# Mutating an antibody Fv against an Alcaligenaceae mobilization protein

Target, mobilization protein from Alcaligenaceae (residues unprefixed): MSRKSIQEQIAAARAALQRAQARQRQQDTRAKIVLGGYLIEWVRADHQAARMLLSWLNSEHPREQDLEALTDFLDELAQLVRSVNSAGPHGNAQS

Starting Fv (heavy chain H:, light chain L:, each numbered sequentially): VH: QVQLVQSGAEVKKPGASVKLSCKASGYTFTRYSINWVRQAPGQGLEWIGRIALYLMGPSYAQKFQGRATLTADESTSTAYMELSSLRSEDTAVYFCARDKRPYTNSELGYWGQGTLVTVSS VL: DIQMTQSPSSLSASVGDRVTITCRASQSIGNYLNWYQQKPGKAPKLLIYAANSLQSGVPSRFSGSGSGTDFTLTISSLQPEDFATYYCQQYYRNPYTFGQGTKVEIK

The two are predicted to dock like this:
Amino acid sequence: MSRKSIQEQIAAARAALQRAQARQRQQDTRAKIVLGGYLIEWVRADHQAARMLLSWLNSEHPREQDLEALTDFLDELAQLVRSVNSAGPHGNAQS
Amino acid sequence: QVQLVQSGAEVKKPGASVKLSCKASGYTFTRYSINWVRQAPGQGLEWIGRIALYLMGPSYAQKFQGRATLTADESTSTAYMELSSLRSEDTAVYFCARDKRPYTNSELGYWGQGTLVTVSS
Amino acid sequence: DIQMTQSPSSLSASVGDRVTITCRASQSIGNYLNWYQQKPGKAPKLLIYAANSLQSGVPSRFSGSGSGTDFTLTISSLQPEDFATYYCQQYYRNPYTFGQGTKVEIK
């Protein structure tokens, strides 16, 4: 049974670390996609959740490219919120 | 091409109310907010409030809470500001301005021409 | 409310001079600061957003710097058309307050 050099052992450990880090990133990405799917279902079904998300994004200063990616979705949520808020030409906003 | 066209000058007596309009064109009105900013003669800019149809309601600087009312009409793409219980110190040019970016508060990239409101006895 | 204090209130400078205007926030606002230029009888015009980003169509002699509480607008070589009043504004937290303004006069 041949022994690996110290350099070969270091290279193998580095490769193993890289593989473990790649698996962690993959798991993290999957968790985000799954959570995103449930959150989307929730805010589409619950007008209060939709309002909360729109209000939160309004104050968080999202990057312009992120807003561009979300435009169709945000248009959908905004329509839901408007349909609940609307009672006349000037809206139902508090004075 | 984004445009904000404001209503004409107003002369009011103390204690009256004024309602100003800001007609928007060249963009999807419901994606952006309209801000109201005033400037008394020889003075600086003062933020009054902001309205967006994608939010629950308008927001106001505390100084204007209870006197200013912001509304908007999606069908005409027009924002309105009503200021009640007018005083001489409310004499100012009133601007409407749109946030540059949709669905968030941001820099004010587009401005109306301003409306002079004069309050005198 | 976040108070925005500009300095100086006014200044006079010659064509070609480097002009520096400062703006201080009463609490940290990150980089959520705008600079506007206003000429007499006109609406304000956006110059700088996000503390240091130049708005499209604004000459490169304008620049912004700073973060947190201390911000600076610089005009590297003052031109005759730069006679105006300059305002900072924070957009970090409602109400989105303005500084009191800095009037720049050309000698």
């Amino acid at each position: 049974m041949s022994r690996k050099s110290i350099q070969e052992q270091i290279a193998a450990a580095r490769a193993a670390l890289q593989r473990a880090q790649a698996r962690q990133r993959q798991q993290d990405t999957r968790a985000k996609i799954v959570l995103g799917g449930y959150l989307i279902e929730w805010v589409r079904a619950d007008h209060q959740a939709a309002r909360m998300l729109l209000s939160w994004l309004n104050s968080e200063h999202p990057r312009e490219q992120d807003l561009e990616a979300l435009t169709d979705f945000l248009d959908e949520l905004a329509q839901l919120v408007r349909s609940v808020n609307s009672a006349g030409p000037h809206g139902n906003a508090q004075s | 091409q984004v445009q904000l066209v404001q209503s004409g000058a107003e002369v009011k007596k103390p204690g009256a109310s004024v309602k100003l309009s800001c007609k928007a064109s060249g963009y999807t009105f419901t994606r952006y907010s309209i801000n109201w900013v005033r400037q008394a003669p020889g003075q600086g800019l003062e933020w009054i409030g902001r309205i967006a149809l994608y939010l629950m309601g308008p927001s106001y600087a505390q100084k204007f809470q209870g006197r200013a009312t912001l509304t908007a009409d999606e069908s005409t793409s027009t924002a309105y500001m009503e200021l009640s219980s007018l005083r001489s110190e409310d004499t100012a040019v009133y601007f409407c301005a749109r946030d540059k970016r949709p669905y968030t508060n941001s820099e004010l990239g587009y401005w109306g021409q301003g409306t002079l409101v004069t309050v005198s006895s | 409310d976040i108070q925005m204090t500009q300095s100086p209130s006014s200044l006079s400078a010659s064509v070609g001079d480097r002009v520096t205007i400062t703006c201080r926030a009463s609490q940290s606002i990150g980089n959520y600061l705008n600079w506007y230029q206003q000429k007499p009888g006109k609406a304000p015009k956006l110059l700088i957003y996000a503390a240091n980003s130049l708005q499209s169509g604004v000459p490169s002699r304008f620049s912004g710097s700073g973060s947190g509480t201390d911000f600076t607008l610089t005009i590297s070589s003052l031109q005759p058309e730069d006679f105006a009043t300059y305002y900072c504004q924070q957009y970090y937290r409602n109400p989105y307050t303005f500084g009191q303004g800095t009037k720049v006069e050309i000698k």

All structures and binding outcomes here were predicted by computation, and none was measured.

## H:P58A

H:P58A, in CDR-H2, was favored over the starting design by the calculation. Neither proline nor alanine kept a steady contact with the target, but the Fv settled differently. H:Leu55 reached Leu54, H:Met56 moved from Arg51 to Arg82, and H:Thr104 traded a hydrogen bond to the Asn58 backbone for one to the Glu60 backbone. Removing proline's backbone constraint may have let the loop adjust. This candidate became the reference.

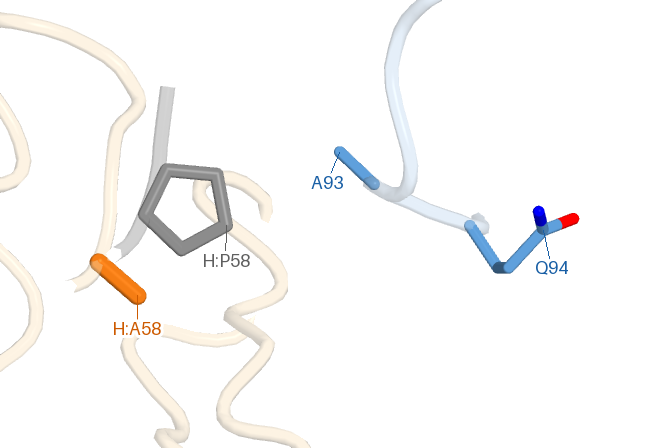
H:P58A near target Ala93 and Gln94, with the old side chain in gray, the new one in orange and target residues in blue. Here and below, any dashes link polar atoms that lie close in one sampled model; some don't hold up in repeat predictions, and the text doesn't count them.

## H:R31F, H:T104N and L:Y92T

Combining H:R31F, H:T104N and L:Y92T gave a large predicted loss. In the reference, H:Arg31 formed a salt bridge with Asp75, H:Thr104 hydrogen-bonded to the backbone of Leu57 and Glu60, and L:Tyr92 only grazed His61. The candidate could not be placed reliably on the target. Phenylalanine cannot form a salt bridge, but no single mutation could be blamed, and none was kept.

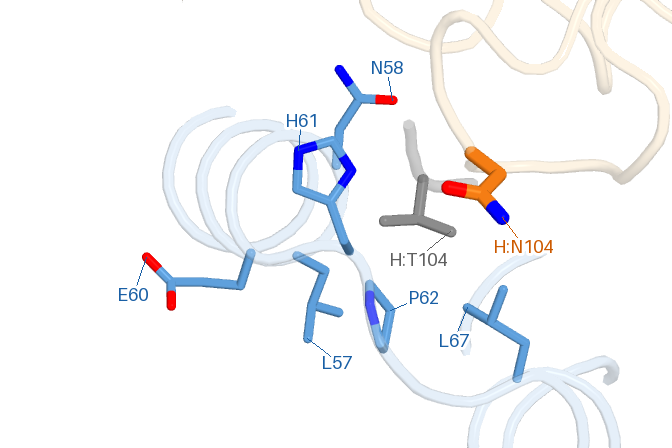
H:T104N with target Leu57, Asn58, Glu60, His61, Pro62 and Leu67.

## H:R101N

Predicted affinity was lower with H:R101N, in CDR-H3. Arginine had hydrogen-bonded to the Pro62 backbone and lain against Glu64 and Leu67. Asparagine, shorter and uncharged, hardly reached the latter pair. The Fv also shifted, loosening contacts with Leu57 and Asn58. Arginine's reach seemed important, and it stayed.

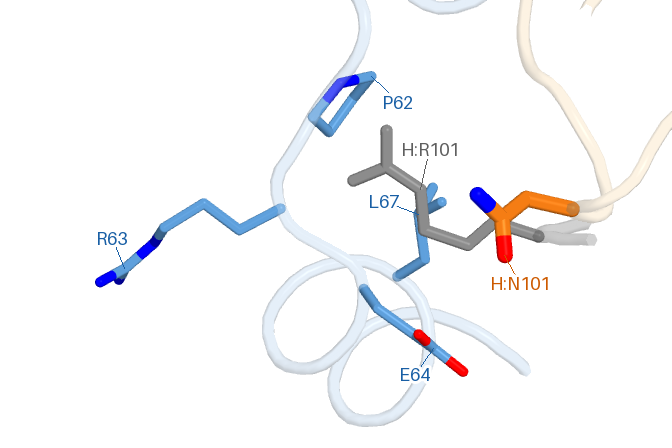
H:R101N with target Pro62, Arg63, Glu64 and Leu67.

## H:Y103V

The calculation strongly disfavored H:Y103V. This CDR-H3 tyrosine had nestled against Leu54, Leu74 and Ala78 while hydrogen-bonding to Asp75. With valine, no dependable bound arrangement emerged. A small aliphatic side chain probably could neither cover that hydrophobic patch nor satisfy the aspartate, and tyrosine was retained.

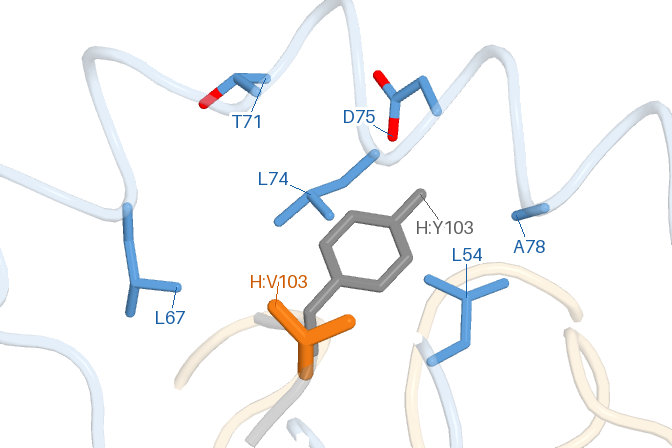
H:Y103V with target Leu54, Leu67, Thr71, Leu74, Asp75 and Ala78.

## H:T104D

H:T104D, also in CDR-H3, was expected to hurt binding. Threonine had rested on Pro62 and hydrogen-bonded to the backbone of Leu57 and Glu60. Aspartate engaged His61 instead, and neighboring H:Asn105 lost its main-chain bond with Asn58. A carboxylate cannot donate hydrogen bonds to backbone carbonyls as a hydroxyl can, which may explain the result. The mutation was dropped.

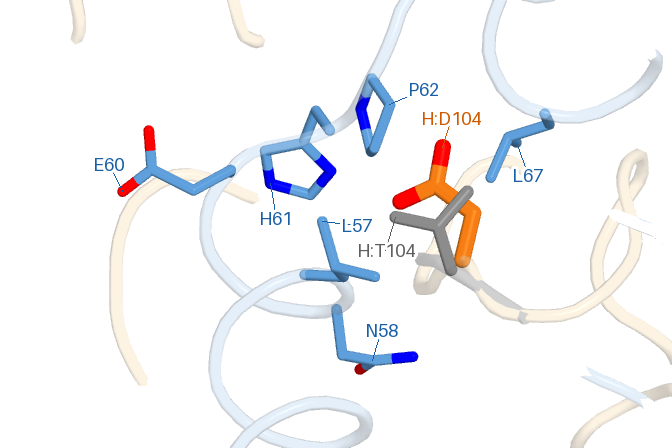
H:T104D with target Leu57, Asn58, Glu60, His61, Pro62 and Leu67.

## H:L53T, H:G57E and H:K100R

Together, H:L53T, H:G57E and H:K100R produced a predicted gain. In CDR-H2, H:Thr53 merely brushed Arg82, as leucine had, while H:Glu57 formed a salt bridge with Arg51 where glycine had made no lasting contact. In CDR-H3, H:Arg100 paired with Glu64, which lysine had not done. The new charge pairs plausibly outweighed the lost contacts of H:Leu55 with Asn58 and H:Met56 with Arg82, although no mutation was tested alone. All three entered the reference.

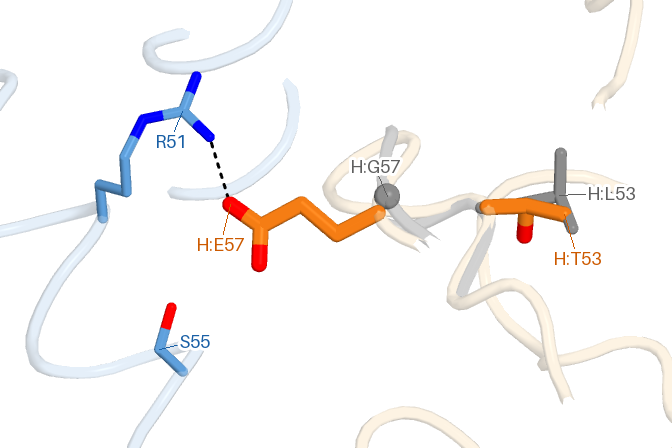
H:G57E and H:L53T with target Arg51 and Ser55.

## L:Y91L

L:Y91L, in CDR-L3, left predicted affinity about the same. Tyrosine had leaned against His61 and hydrogen-bonded to it through its own backbone, whereas leucine made only glancing contact. That interaction apparently contributed little. The reference was unchanged.

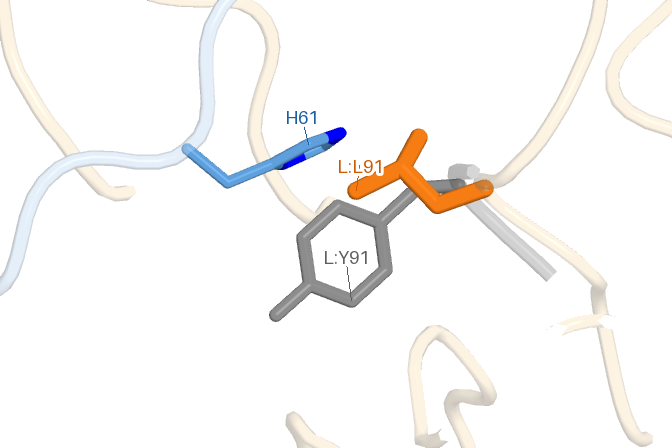
L:Y91L with target His61.

## H:P102V

A predicted loss followed H:P102V, in CDR-H3. Valine touched Leu67 just as proline had, but H:Arg101 lost a salt bridge with Glu64 and H:Thr104 moved from Pro62 to Leu67. Proline may have held the loop in a shape that positioned these neighbors, and it was kept.

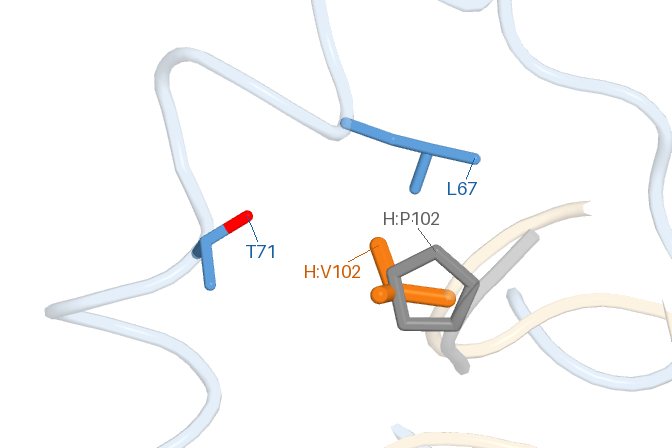
H:P102V with target Leu67 and Thr71.

## H:R50K

The calculation was essentially indifferent to H:R50K, in CDR-H2. Lysine preserved arginine's hydrogen bond to Asn58 and also reached that residue's backbone, while H:Ser33 and H:Tyr103 gained bonds to Asn58. Either basic donor seemed adequate, and the extra bonds brought no evident benefit. Arginine remained.

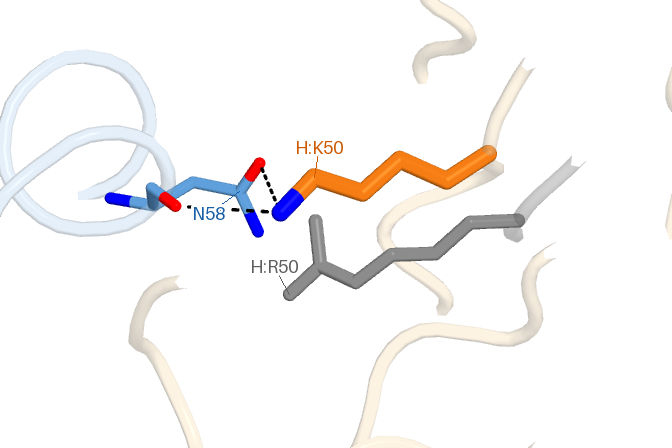
H:R50K with target Asn58.

## L:Y91N

With L:Y91N, predicted affinity was again level with the reference. Like leucine, asparagine gave up tyrosine's close contact and backbone hydrogen bond with His61. Tolerance of both a polar and a nonpolar replacement suggested an undemanding position. The mutation was not adopted.

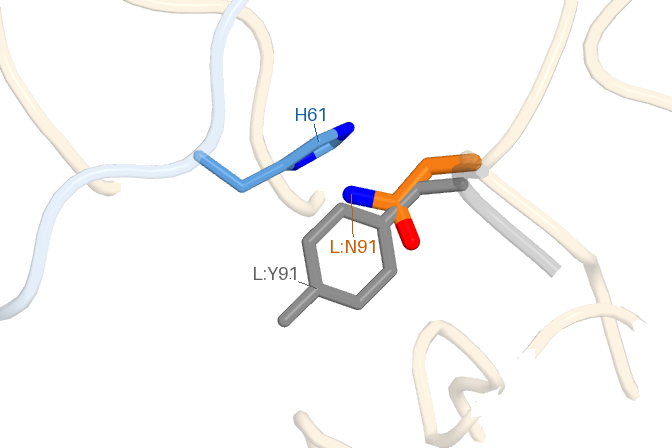
L:Y91N with target His61.

## H:T30Y

H:T30Y, in CDR-H1, was expected to help binding. Threonine had touched only Arg82, whereas tyrosine lay against both Ala78 and Arg82 and hydrogen-bonded to Gln79. Its ring and hydroxyl appeared to suit this partly nonpolar, partly polar helix face. Elsewhere, H:Tyr54 took over contact with Leu54 from H:Tyr103, H:Ser33 bonded to Asn58, and H:Glu57 bonded to Ser55. The candidate became the reference.

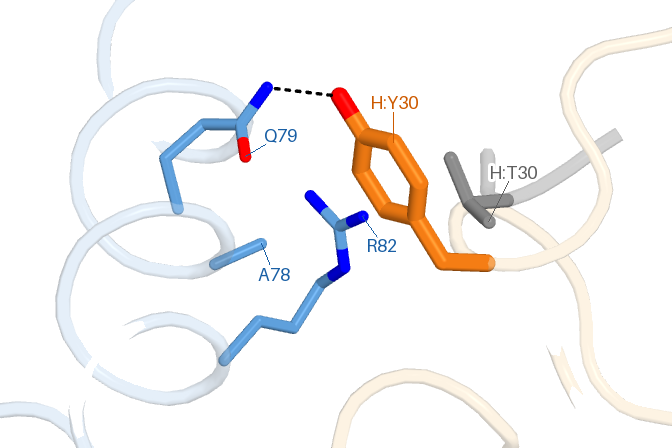
H:T30Y with target Ala78, Gln79 and Arg82.

## H:A58G

H:A58G was neutral in the calculation. Neither residue engaged the target steadily, although H:Thr104 exchanged its hydrogen bonds to the Leu57 and Glu60 backbone for nonpolar contact with Leu57 and Leu67. The earlier predicted gain here therefore probably came from removing proline, with little owed to alanine's methyl group. Alanine stayed.

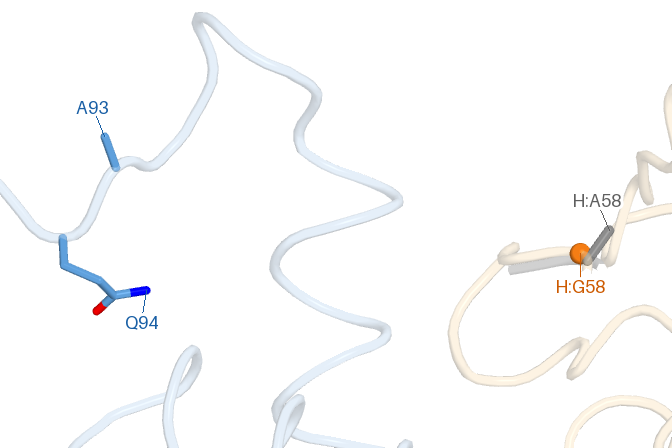
H:A58G near target Ala93 and Gln94.

## H:M56L

No appreciable change in affinity was predicted for H:M56L, in CDR-H2. Methionine had no persistent partner in the reference, while leucine met Asn85 and H:Tyr54 gained contact with Arg82. These additions seemed too peripheral to matter, and methionine was retained.

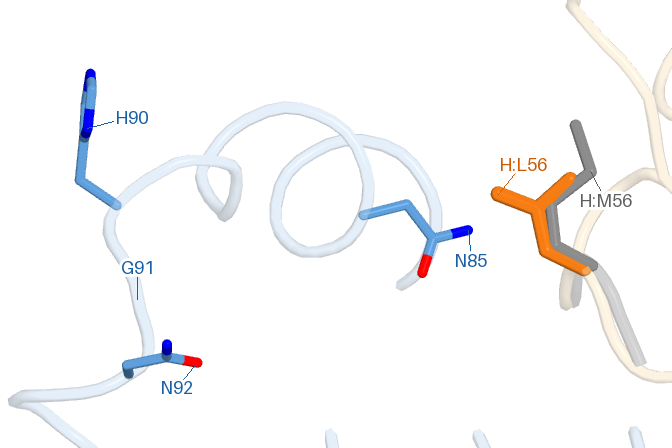
H:M56L with target Asn85, His90, Gly91 and Asn92.

## H:Y103P

Predicted affinity was far lower with H:Y103P. Tyrosine had covered Leu74, Asp75 and Ala78 and hydrogen-bonded to Asp75, while proline touched only Leu67 and Leu74. H:Tyr30 picked up a bond to Asp75, but H:Ser33 and H:Arg50 let go of Asn58, and H:Arg101 released the Pro62 backbone. Together with the valine result, this suggested that the site needed tyrosine's bulk, its hydroxyl or both. The mutation was discarded.

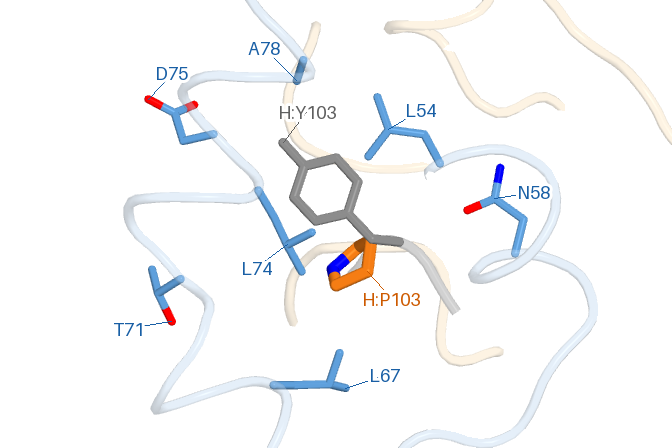
H:Y103P with target Leu54, Asn58, Leu67, Thr71, Leu74, Asp75 and Ala78.

## H:N105S

H:N105S, in CDR-H3, brought neither a predicted gain nor a loss. Serine sat less closely against His61 but kept asparagine's hydrogen bond to it, the contact with Ser59, and the main-chain bonds with Asn58 and Glu60. Much of this position's role seemed to belong to its backbone. The reference kept asparagine.

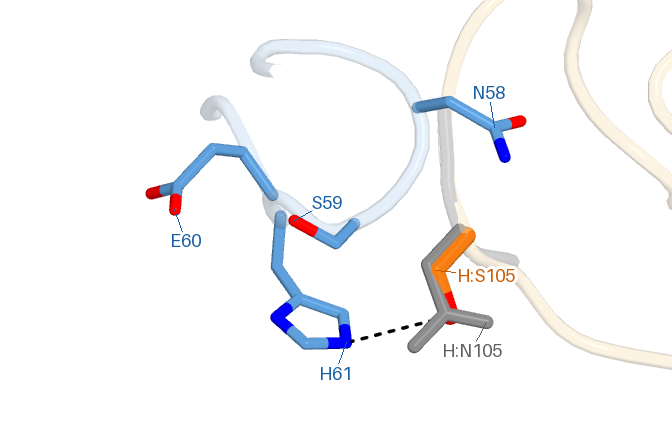
H:N105S with target Asn58, Ser59, Glu60 and His61.

## H:Y30R

The calculation disfavored H:Y30R. Arginine still touched Arg82 but lost tyrosine's contact with Ala78 and hydrogen bond to Gln79. It also put a positive charge beside Arg82, so repulsion probably compounded those losses. Farther away, H:Ser33 and H:Arg50 lost bonds to Asn58. Tyrosine was kept.

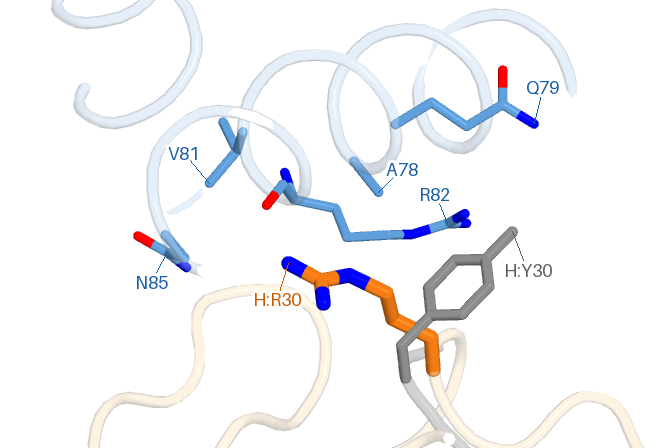
H:Y30R with target Ala78, Gln79, Val81, Arg82 and Asn85.

## The resulting design

The best design carried H:T30Y, H:L53T, H:G57E, H:P58A and H:K100R. Its predicted affinity was far higher than that of the starting Fv, though confidence in the modelled interface was only moderate.

Final sequence: VH: QVQLVQSGAEVKKPGASVKLSCKASGYTFYRYSINWVRQAPGQGLEWIGRIATYLMEASYAQKFQGRATLTADESTSTAYMELSSLRSEDTAVYFCARDRRPYTNSELGYWGQGTLVTVSS VL: DIQMTQSPSSLSASVGDRVTITCRASQSIGNYLNWYQQKPGKAPKLLIYAANSLQSGVPSRFSGSGSGTDFTLTISSLQPEDFATYYCQQYYRNPYTFGQGTKVEIK

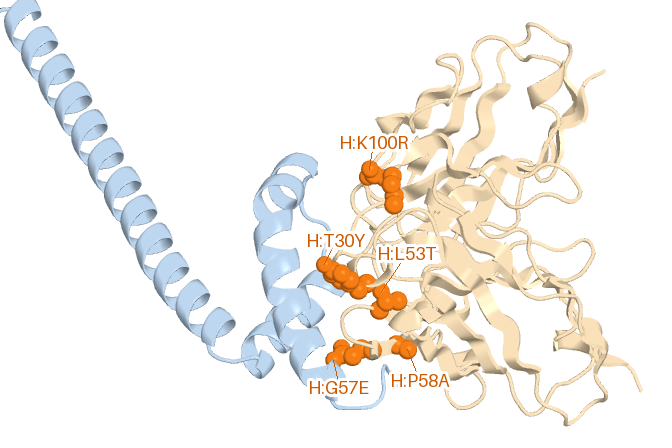
The whole final complex, with the target in pale blue, the binder in pale orange and side chains that differ from the start as orange spheres.

## What the predictions favored

The predictions favored an interface anchored by CDR-H3. They called for tyrosine at H:103 against Leu74, Asp75 and Ala78, and a long basic residue at H:101 near Pro62, Glu64 and Leu67. Proline was preferred at H:102, as was a small neutral residue, threonine, at H:104 beside the target's loop backbone.

Around this core, the calculation preferred tyrosine at H:30 along Ala78, Gln79 and Arg82, and a small residue in place of proline at H:58. Complementary charges accompanied the best design: H:Glu57 with Arg51, H:Arg100 with Glu64, H:Arg31 with Asp75 and framework H:Glu74 with Arg82. None of these pairs was tested in isolation.

Positions H:50, H:56 and H:105 tolerated conservative changes, and L:91 tolerated broader ones. The changes to avoid, by these predictions, were shrinking H:Tyr103 or H:Arg101, replacing H:Pro102 with valine, putting an acid at H:104, and placing a positive charge at H:30 beside Arg82.